The target is a DUF2513 domain-containing protein from the Pseudomonas aeruginosa group, or possibly one domain of it: MKRDWGLIRDLLEHLESLDFGQHWEARELPGHSREVVAYHLQLLSQAALIAGSLQHSWTGQEQWVAHHLTLAGHDLLDRLRQEPVAAAVPVRKRA

The starting binder is a nanobody: DVQLQASGGGSVQAGGSLRLSCVASQNLSDNTLMGWYRQVPGSQRERVALIVRGLAGSAGSVEGRFTISRDNAKNSIYLQMNNLKPEDSAVYYCRAADSGDYWGQGTQVTVSS

Modelled complex:
């Protein structure tokens, strides 16, 4: 499965929006199957960008459940939001 | 203050390969977002590939033909570009973002049919 940074940003935003004690179960999103979404959540967890786990049922169904962003996940989302839109902008340093 | 130097651009026939390099002036944390963007005149800058904390991925627009990698010992990231197409022609910029946001000067890639 290919990694998709647009999907990654969307997932980080979904998790940022959760209230305390809520969780987000992997599901189909526009343009992405449930399996692709779960795969990206697993990658984010392996990179320590989110907290969550794969859950197993007695029927053998697997469900990825995400709880929250880590500090590193919040920082990543902030950097993704700072992506400049076109124009010759000086980018050497930001205060 | 971080300076980024991009290199490895050039002219290549369609179907060919190129490897871009970007060297940082100092060590950067694995938490630093690093990546490649590209721009053609008159268009906005497009995300091509990003890497952070070992999570590497490319944009859907490059259809899995490009691979980003990072070599911390050399303070460098790379973009391996395979099966190049004329629409891949652009100036490619590397970026490093943490508390600051730094960009390289760019390297031109030209793909001829």
């Amino acid at each position: 499965m290919k990694r998709d940074w647009g999907l990654i940003r969307d997932l980080l935003e979904h998790l940022e929006s959760l209230d305390f004690g809520q969780h987000w179960e992997a599901r189909e999103l526009p343009g992405h199957s449930r399996e692709v979404v779960a795969y990206h959540l697993q990658l984010l967890s392996q990179a320590a960008l989110i907290a969550g786990s794969l859950q197993h049922s007695w029927t053998g169904q697997e469900q990825w459940v995400a709880h929250h962003l880590t500090l590193a996940g919040h920082d990543l989302l902030d950097r993704l939001r700072q992506e400049p839109v076109a124009a010759a902008v000086p980018v050497r340093k930001r205060a | 203050d971080v300076q980024l130097q991009a290199s490895g651009g050039g002219s290549v026939q369609a179907g060919g390969s190129l490897r871009l390099s970007c060297v940082a002036s100092q060590n950067l944390s694995d938490n630093t977002l690093m990546g490649w963007y590209r721009q053609v005149p008159g268009s906005q800058r497009e995300r091509v590939a990003l890497i952070v904390r070992g999570l590497a991925g490319s944009a859907g627009s490059v259809e899995g033909r490009f691979t980003i990698s990072r070599d911390n010992a050399k303070n460098s990231i790379y973009l391996q570009m395979n099966n190049l197409k004329p629409e891949d022609s652009a100036v490619y910029y590397c970026r490093a973002a943490d508390s600051g946001d730094y960009w390289g000067q760019g390297t031109q890639v030209t793909v001829s049919s």

Residues are numbered sequentially along each chain, not by an antibody scheme. The structures described here, like every gain, loss and neutral effect, are computational estimates rather than measurements.

The nanobody's CDR2 loop lies against the target's N-terminal stretch around R3 and W5 and reaches helical residues L43 and A47. CDR1 rests on the target's L76 and R79, and CDR3 also meets R79, while the framework touches target residues including E83 and P84. Each step alters the working design, the best so far, and is compared with it.

Is R95K, in CDR3, expected to raise or lower affinity? It is expected to lower it. The binder's arginine hydrogen-bonds to the backbone of target R79, whereas the lysine variant has no dependable pose. Lysine keeps the charge but may lack the reach and hydrogen-bonding geometry needed, so R95 stays.

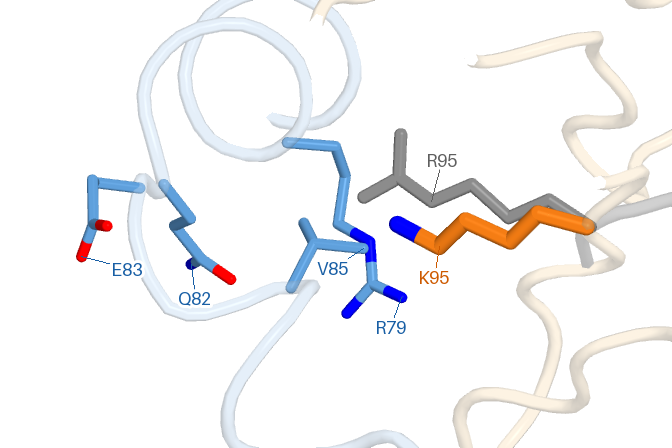
R95K with target R79, Q82, E83 and V85, showing the old side chain in gray, the new in orange and target residues in blue. The close-ups each come from a single predicted structure, whose polar contacts are dashed; the text counts only contacts that most of the models share.

Does Y102W impair binding? No, predicted binding is left about intact. Neither aromatic side chain at this CDR3 position makes lasting contact with the target, which probably explains the indifference. The working design keeps tyrosine.

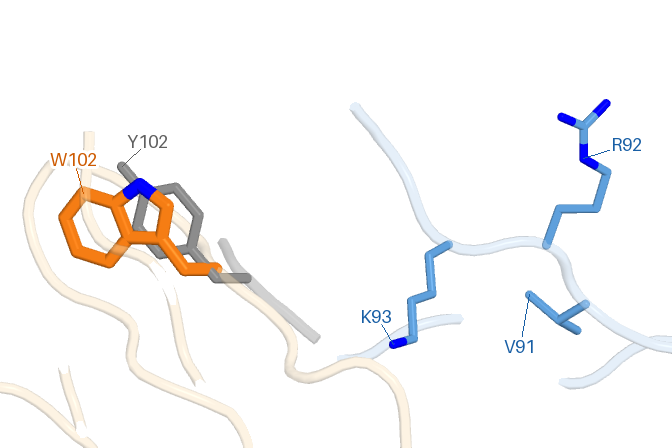
Y102W with target V91, R92 and K93.

Would A97G make the binder stick better? No, modelled binding is much worse. This CDR3 alanine rests against target R79, and with glycine the binder cannot be placed reliably. Removing the methyl group may both cost that contact and loosen the loop, so the substitution is dropped.

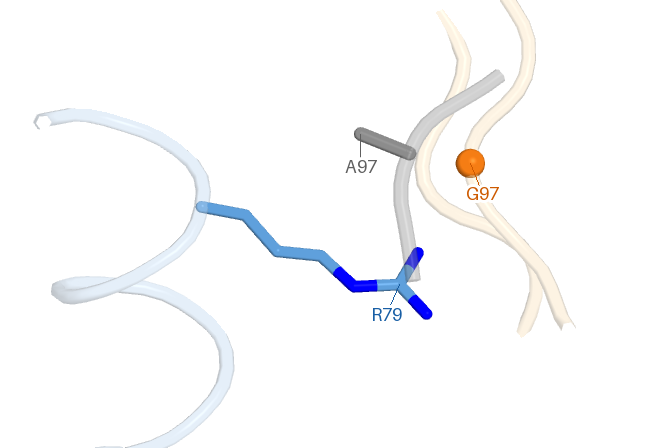
A97G with target R79.

Is L55I likely to strengthen binding? No, it is predicted to weaken it greatly. The CDR2 leucine nestles against target W5 and L43, but its isomer yields no convincing complex. Isoleucine is just as hydrophobic yet branches nearer the backbone, suggesting that shape matters here. Leucine remains.

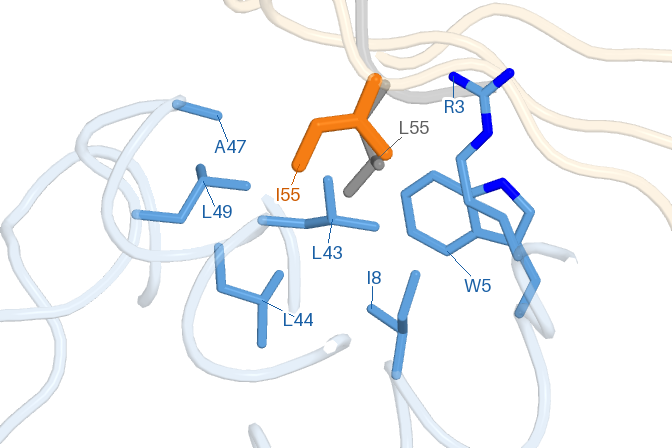
L55I with target W5, I8, L43, L44, A47 and L49.

Would G57Y together with S58Y disrupt binding? Yes, severely, according to the prediction. In CDR2, G57 makes a backbone hydrogen bond to target W5, and S58 only grazes the target's R3, D4 and W5. The double variant's placement is uncertain. Two rings may crowd this stretch, though neither can be blamed individually, and both are discarded.

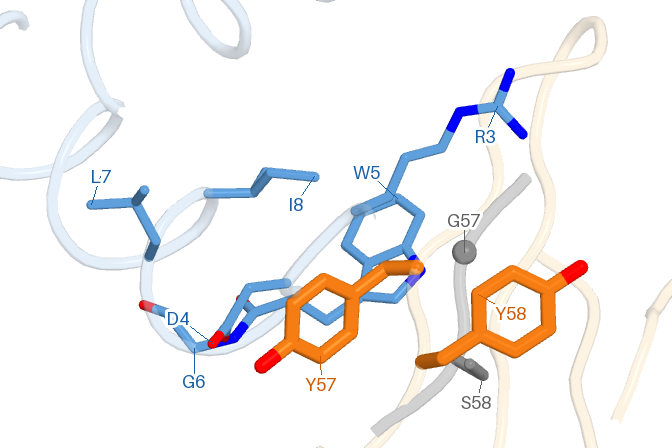
G57Y and S58Y, laid onto the earlier design's pose, with target residues R3 through I8.

Should we expect D101S to enhance or reduce affinity? The computed effect is a reduction. This CDR3 aspartate merely brushes target Q82, yet serine leaves the pose in doubt. So faint a contact does not explain the loss, and D101 is retained.

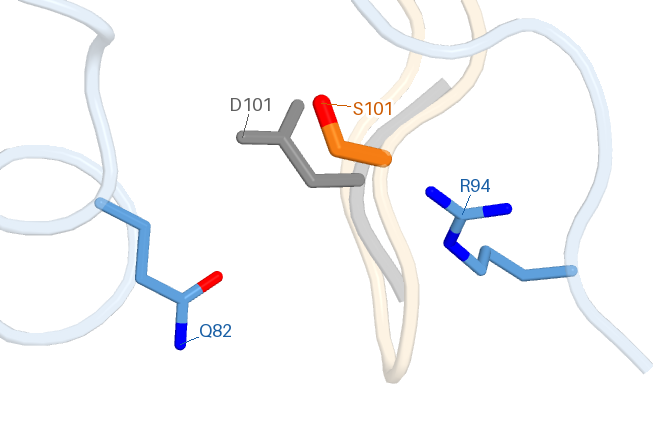
D101S with target Q82 and R94.

Does A97H harm binding? No, it is predicted to stay about level. Histidine keeps alanine's contact with target R79 and adds hydrogen bonds to R79 and Q82. The binder's N31 also gains a bond to R79, but its Y37 lets go of target E83 and its R47 leaves target W5. Gains and losses may cancel, and alanine stays for now.

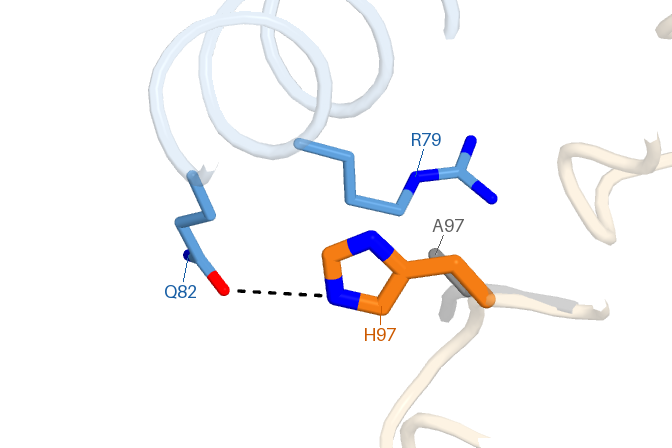
A97H with target R79 and Q82.

Does D98Y give a tighter grip on the target? No, the predicted grip is far weaker. D98, in CDR3, makes a backbone hydrogen bond to target R79, and the tyrosine variant finds no trustworthy pose. Because that bond does not use the aspartate side chain, the cause may be indirect, such as altered loop shape or lost negative charge near the arginine. The substitution is set aside.

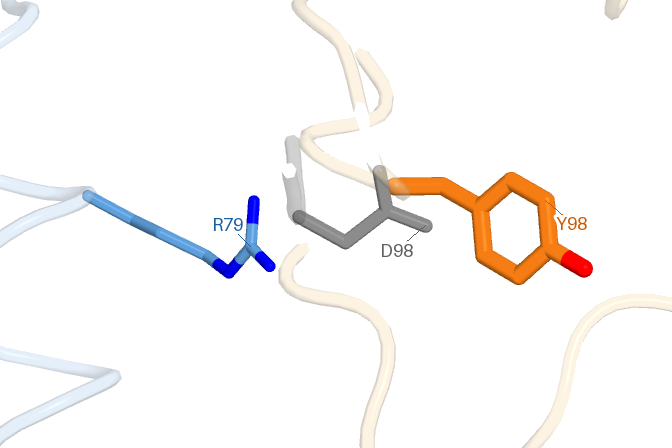
D98Y with target R79.

Is stronger binding likely with L55S? No, a large loss is predicted. A small polar serine can hardly replace leucine's contact with target W5 and L43, and no clear binding arrangement emerges. Alongside the isoleucine result, this suggests a need for both hydrophobic bulk and a particular shape. L55 is kept.

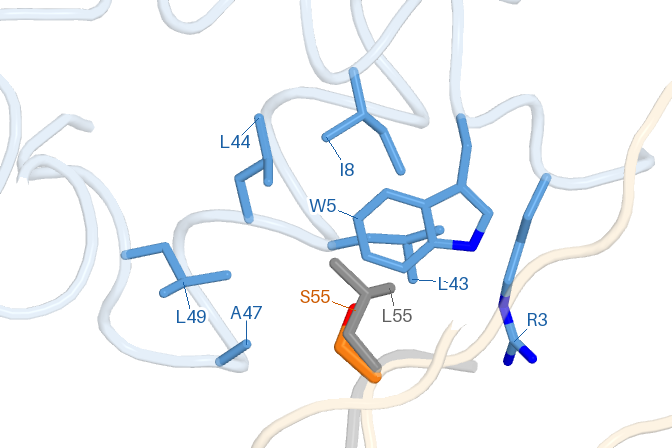
L55S, laid onto the earlier design's pose, with target W5, I8, L43, L44, A47 and L49.

Would A97Q disturb binding? No, it enhances predicted binding. Glutamine lies against target R79 as alanine does, and also hydrogen-bonds to that residue's backbone and to target Q82. The binder's Y37 and R47 give up the same contacts as with histidine, but now its L33 and R47 both reach target L80. A flexible amide may suit this polar spot better than a rigid ring. A97Q enters the working design.

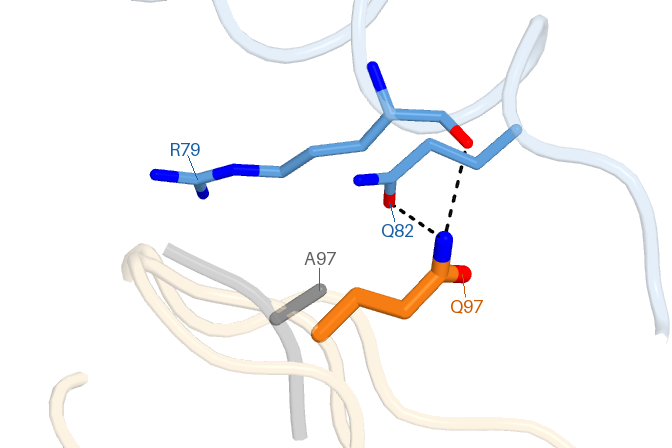
A97Q with target R79 and Q82.

Is G57I expected to increase or decrease affinity? It is expected to increase it. Glycine offers only a backbone hydrogen bond to target W5, while isoleucine trades that bond for packing against the target's R3, D4, W5 and I8. The added nonpolar surface apparently outweighs several losses nearby, including the bond from binder L50 to W5. G57I is carried forward.

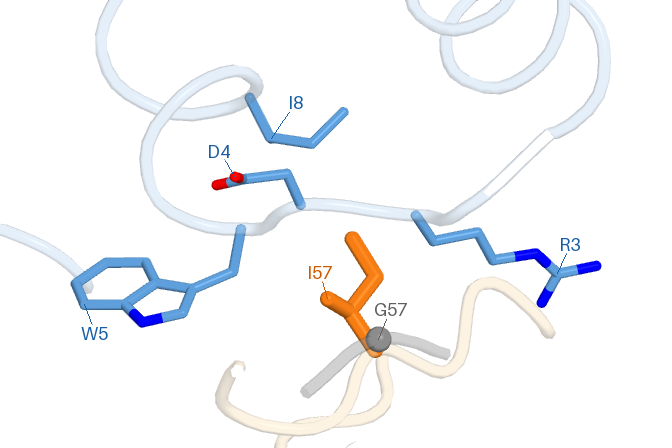
G57I with target R3, D4, W5 and I8.

Does A56R impair binding? Yes, modelled binding suffers. This CDR2 position keeps its backbone hydrogen bond to target R3, but the long side chain adds no contact. Elsewhere, binder L33 parts from target L80 and binder R53 from target L49. Positive charge may be unwelcome beside R3, so alanine stays.

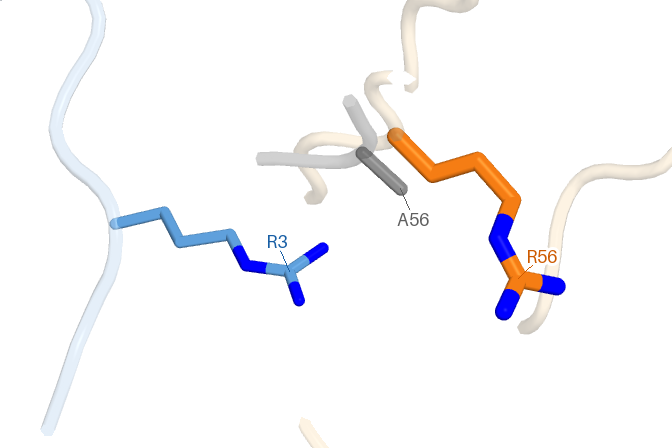
A56R with target R3.

Will L33Y help the binder hold on? No, the computed result is much poorer. This CDR1 leucine sits against L76, R79 and L80 on a target helix, and tyrosine gives no credible pose. Its ring is plausibly too large for the space, and it is not adopted.

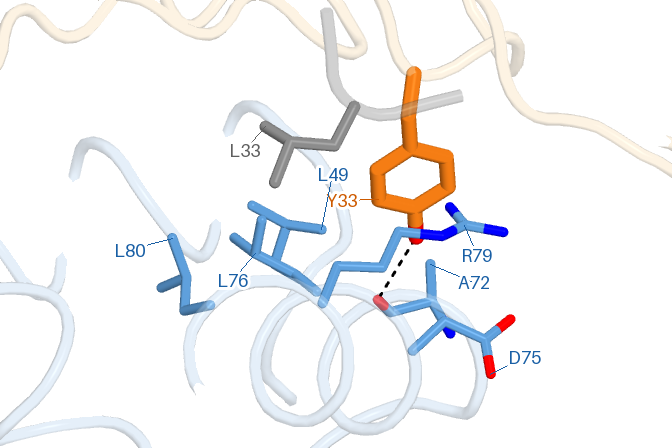
L33Y with target L49, A72, D75, L76, R79 and L80.

Are I57V and G100N together likely to strengthen binding? Yes, an improvement is predicted. Valine loses isoleucine's touch on target I8, but still covers the target's R3, D4 and W5 and restores the backbone hydrogen bond to W5. CDR3 position 100 makes no persistent target contact with either residue. The contacts point toward valine, but the two effects are not separated, and both substitutions join the working design.

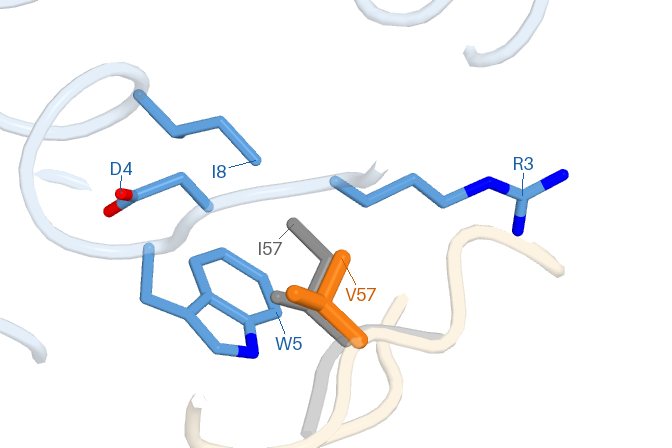
I57V with target R3, D4, W5 and I8.

Would L33F disrupt binding? Yes, predicted binding falls sharply. Phenylalanine keeps leucine's contacts with target L76 and R79 and adds D75, but the pose shifts. The binder's N31 loses its bond to R79, and its V52 and R53 leave target L76 and L49. With tyrosine also faring badly, ring bulk looks a likelier problem than the hydroxyl group. Leucine is retained.

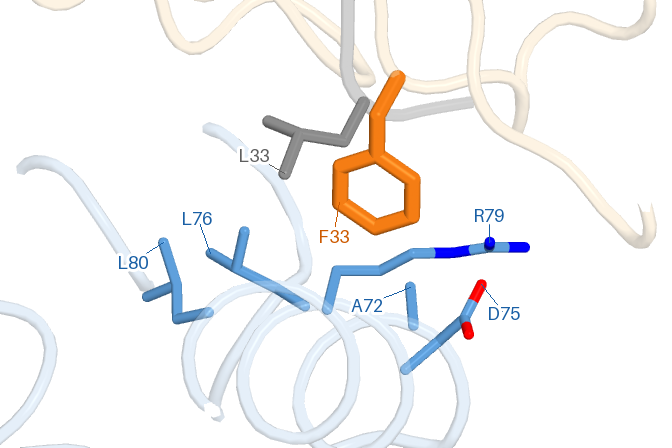
L33F with target A72, D75, L76, R79 and L80.

Is V57Y expected to enhance or reduce affinity? It is expected to reduce it substantially. Tyrosine touches only target W5, giving up valine's backbone hydrogen bond and its contacts with target R3 and D4. A new salt bridge from binder E63 to target K2 does not compensate. The site seems to suit a compact branched side chain, and valine stays.

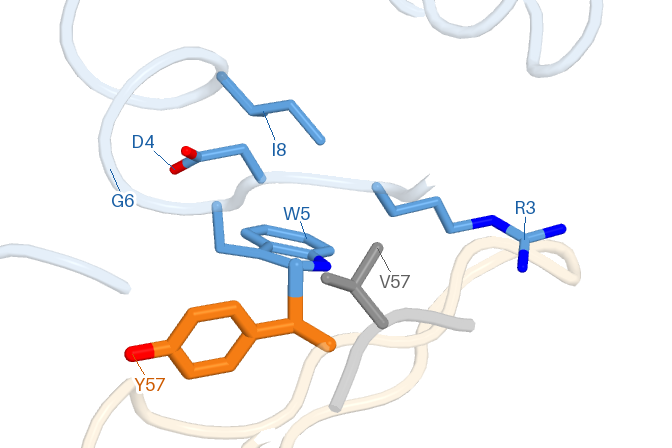
V57Y with target R3, D4, W5, G6 and I8.

Does L55W combined with R95Y impair binding? Yes, the predicted damage is large. In the working design, L55 lies against target L43 and R95 now hydrogen-bonds to the backbone of target E83. The double variant has no reliable pose. Both positions are sensitive to gentler changes, so either substitution could be responsible, and neither is kept.

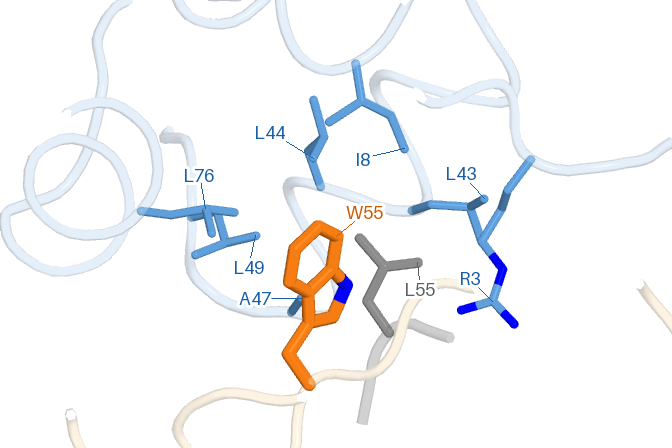
L55W with target R3, I8, L43, L44, A47, L49 and L76.

The best design overall carries G57V, A97Q and G100N. It is predicted to bind far better than the start, although its modelled interface is only moderately certain.

Its sequence is: DVQLQASGGGSVQAGGSLRLSCVASQNLSDNTLMGWYRQVPGSQRERVALIVRGLAVSAGSVEGRFTISRDNAKNSIYLQMNNLKPEDSAVYYCRAQDSNDYWGQGTQVTVSS

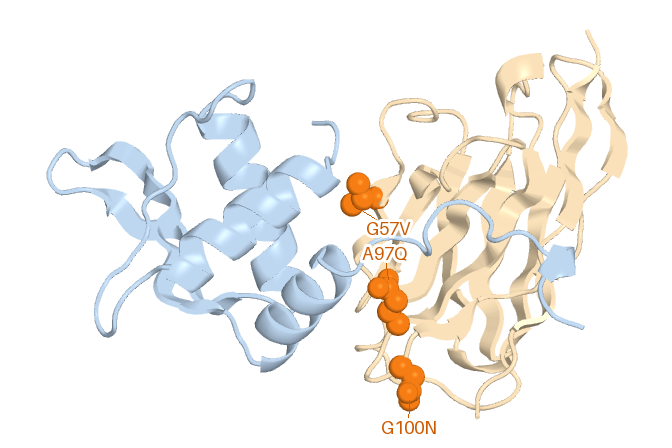
The final complex, with the target in pale blue, the binder in pale orange and side chains that differ from the start as orange spheres.

For this target, the predictions favor closely fitting aliphatic side chains supported by hydrogen bonds to the target's backbone. In CDR2, that means valine or isoleucine at binder position 57 against the target's R3 to W5 stretch, alanine rather than arginine at 56, and leucine at 55 against target L43. In CDR1, leucine at 33 suits the target's L76 and R79. In CDR3, the predictions favor glutamine at 97 to link target R79 and Q82, arginine at 95 to reach the target backbone, and keeping the aspartates at 98 and 101. They argue against aromatic rings at binder positions 33, 57 and 98, against glycine at 97, and against assuming that similar residues are interchangeable at 55 or 95.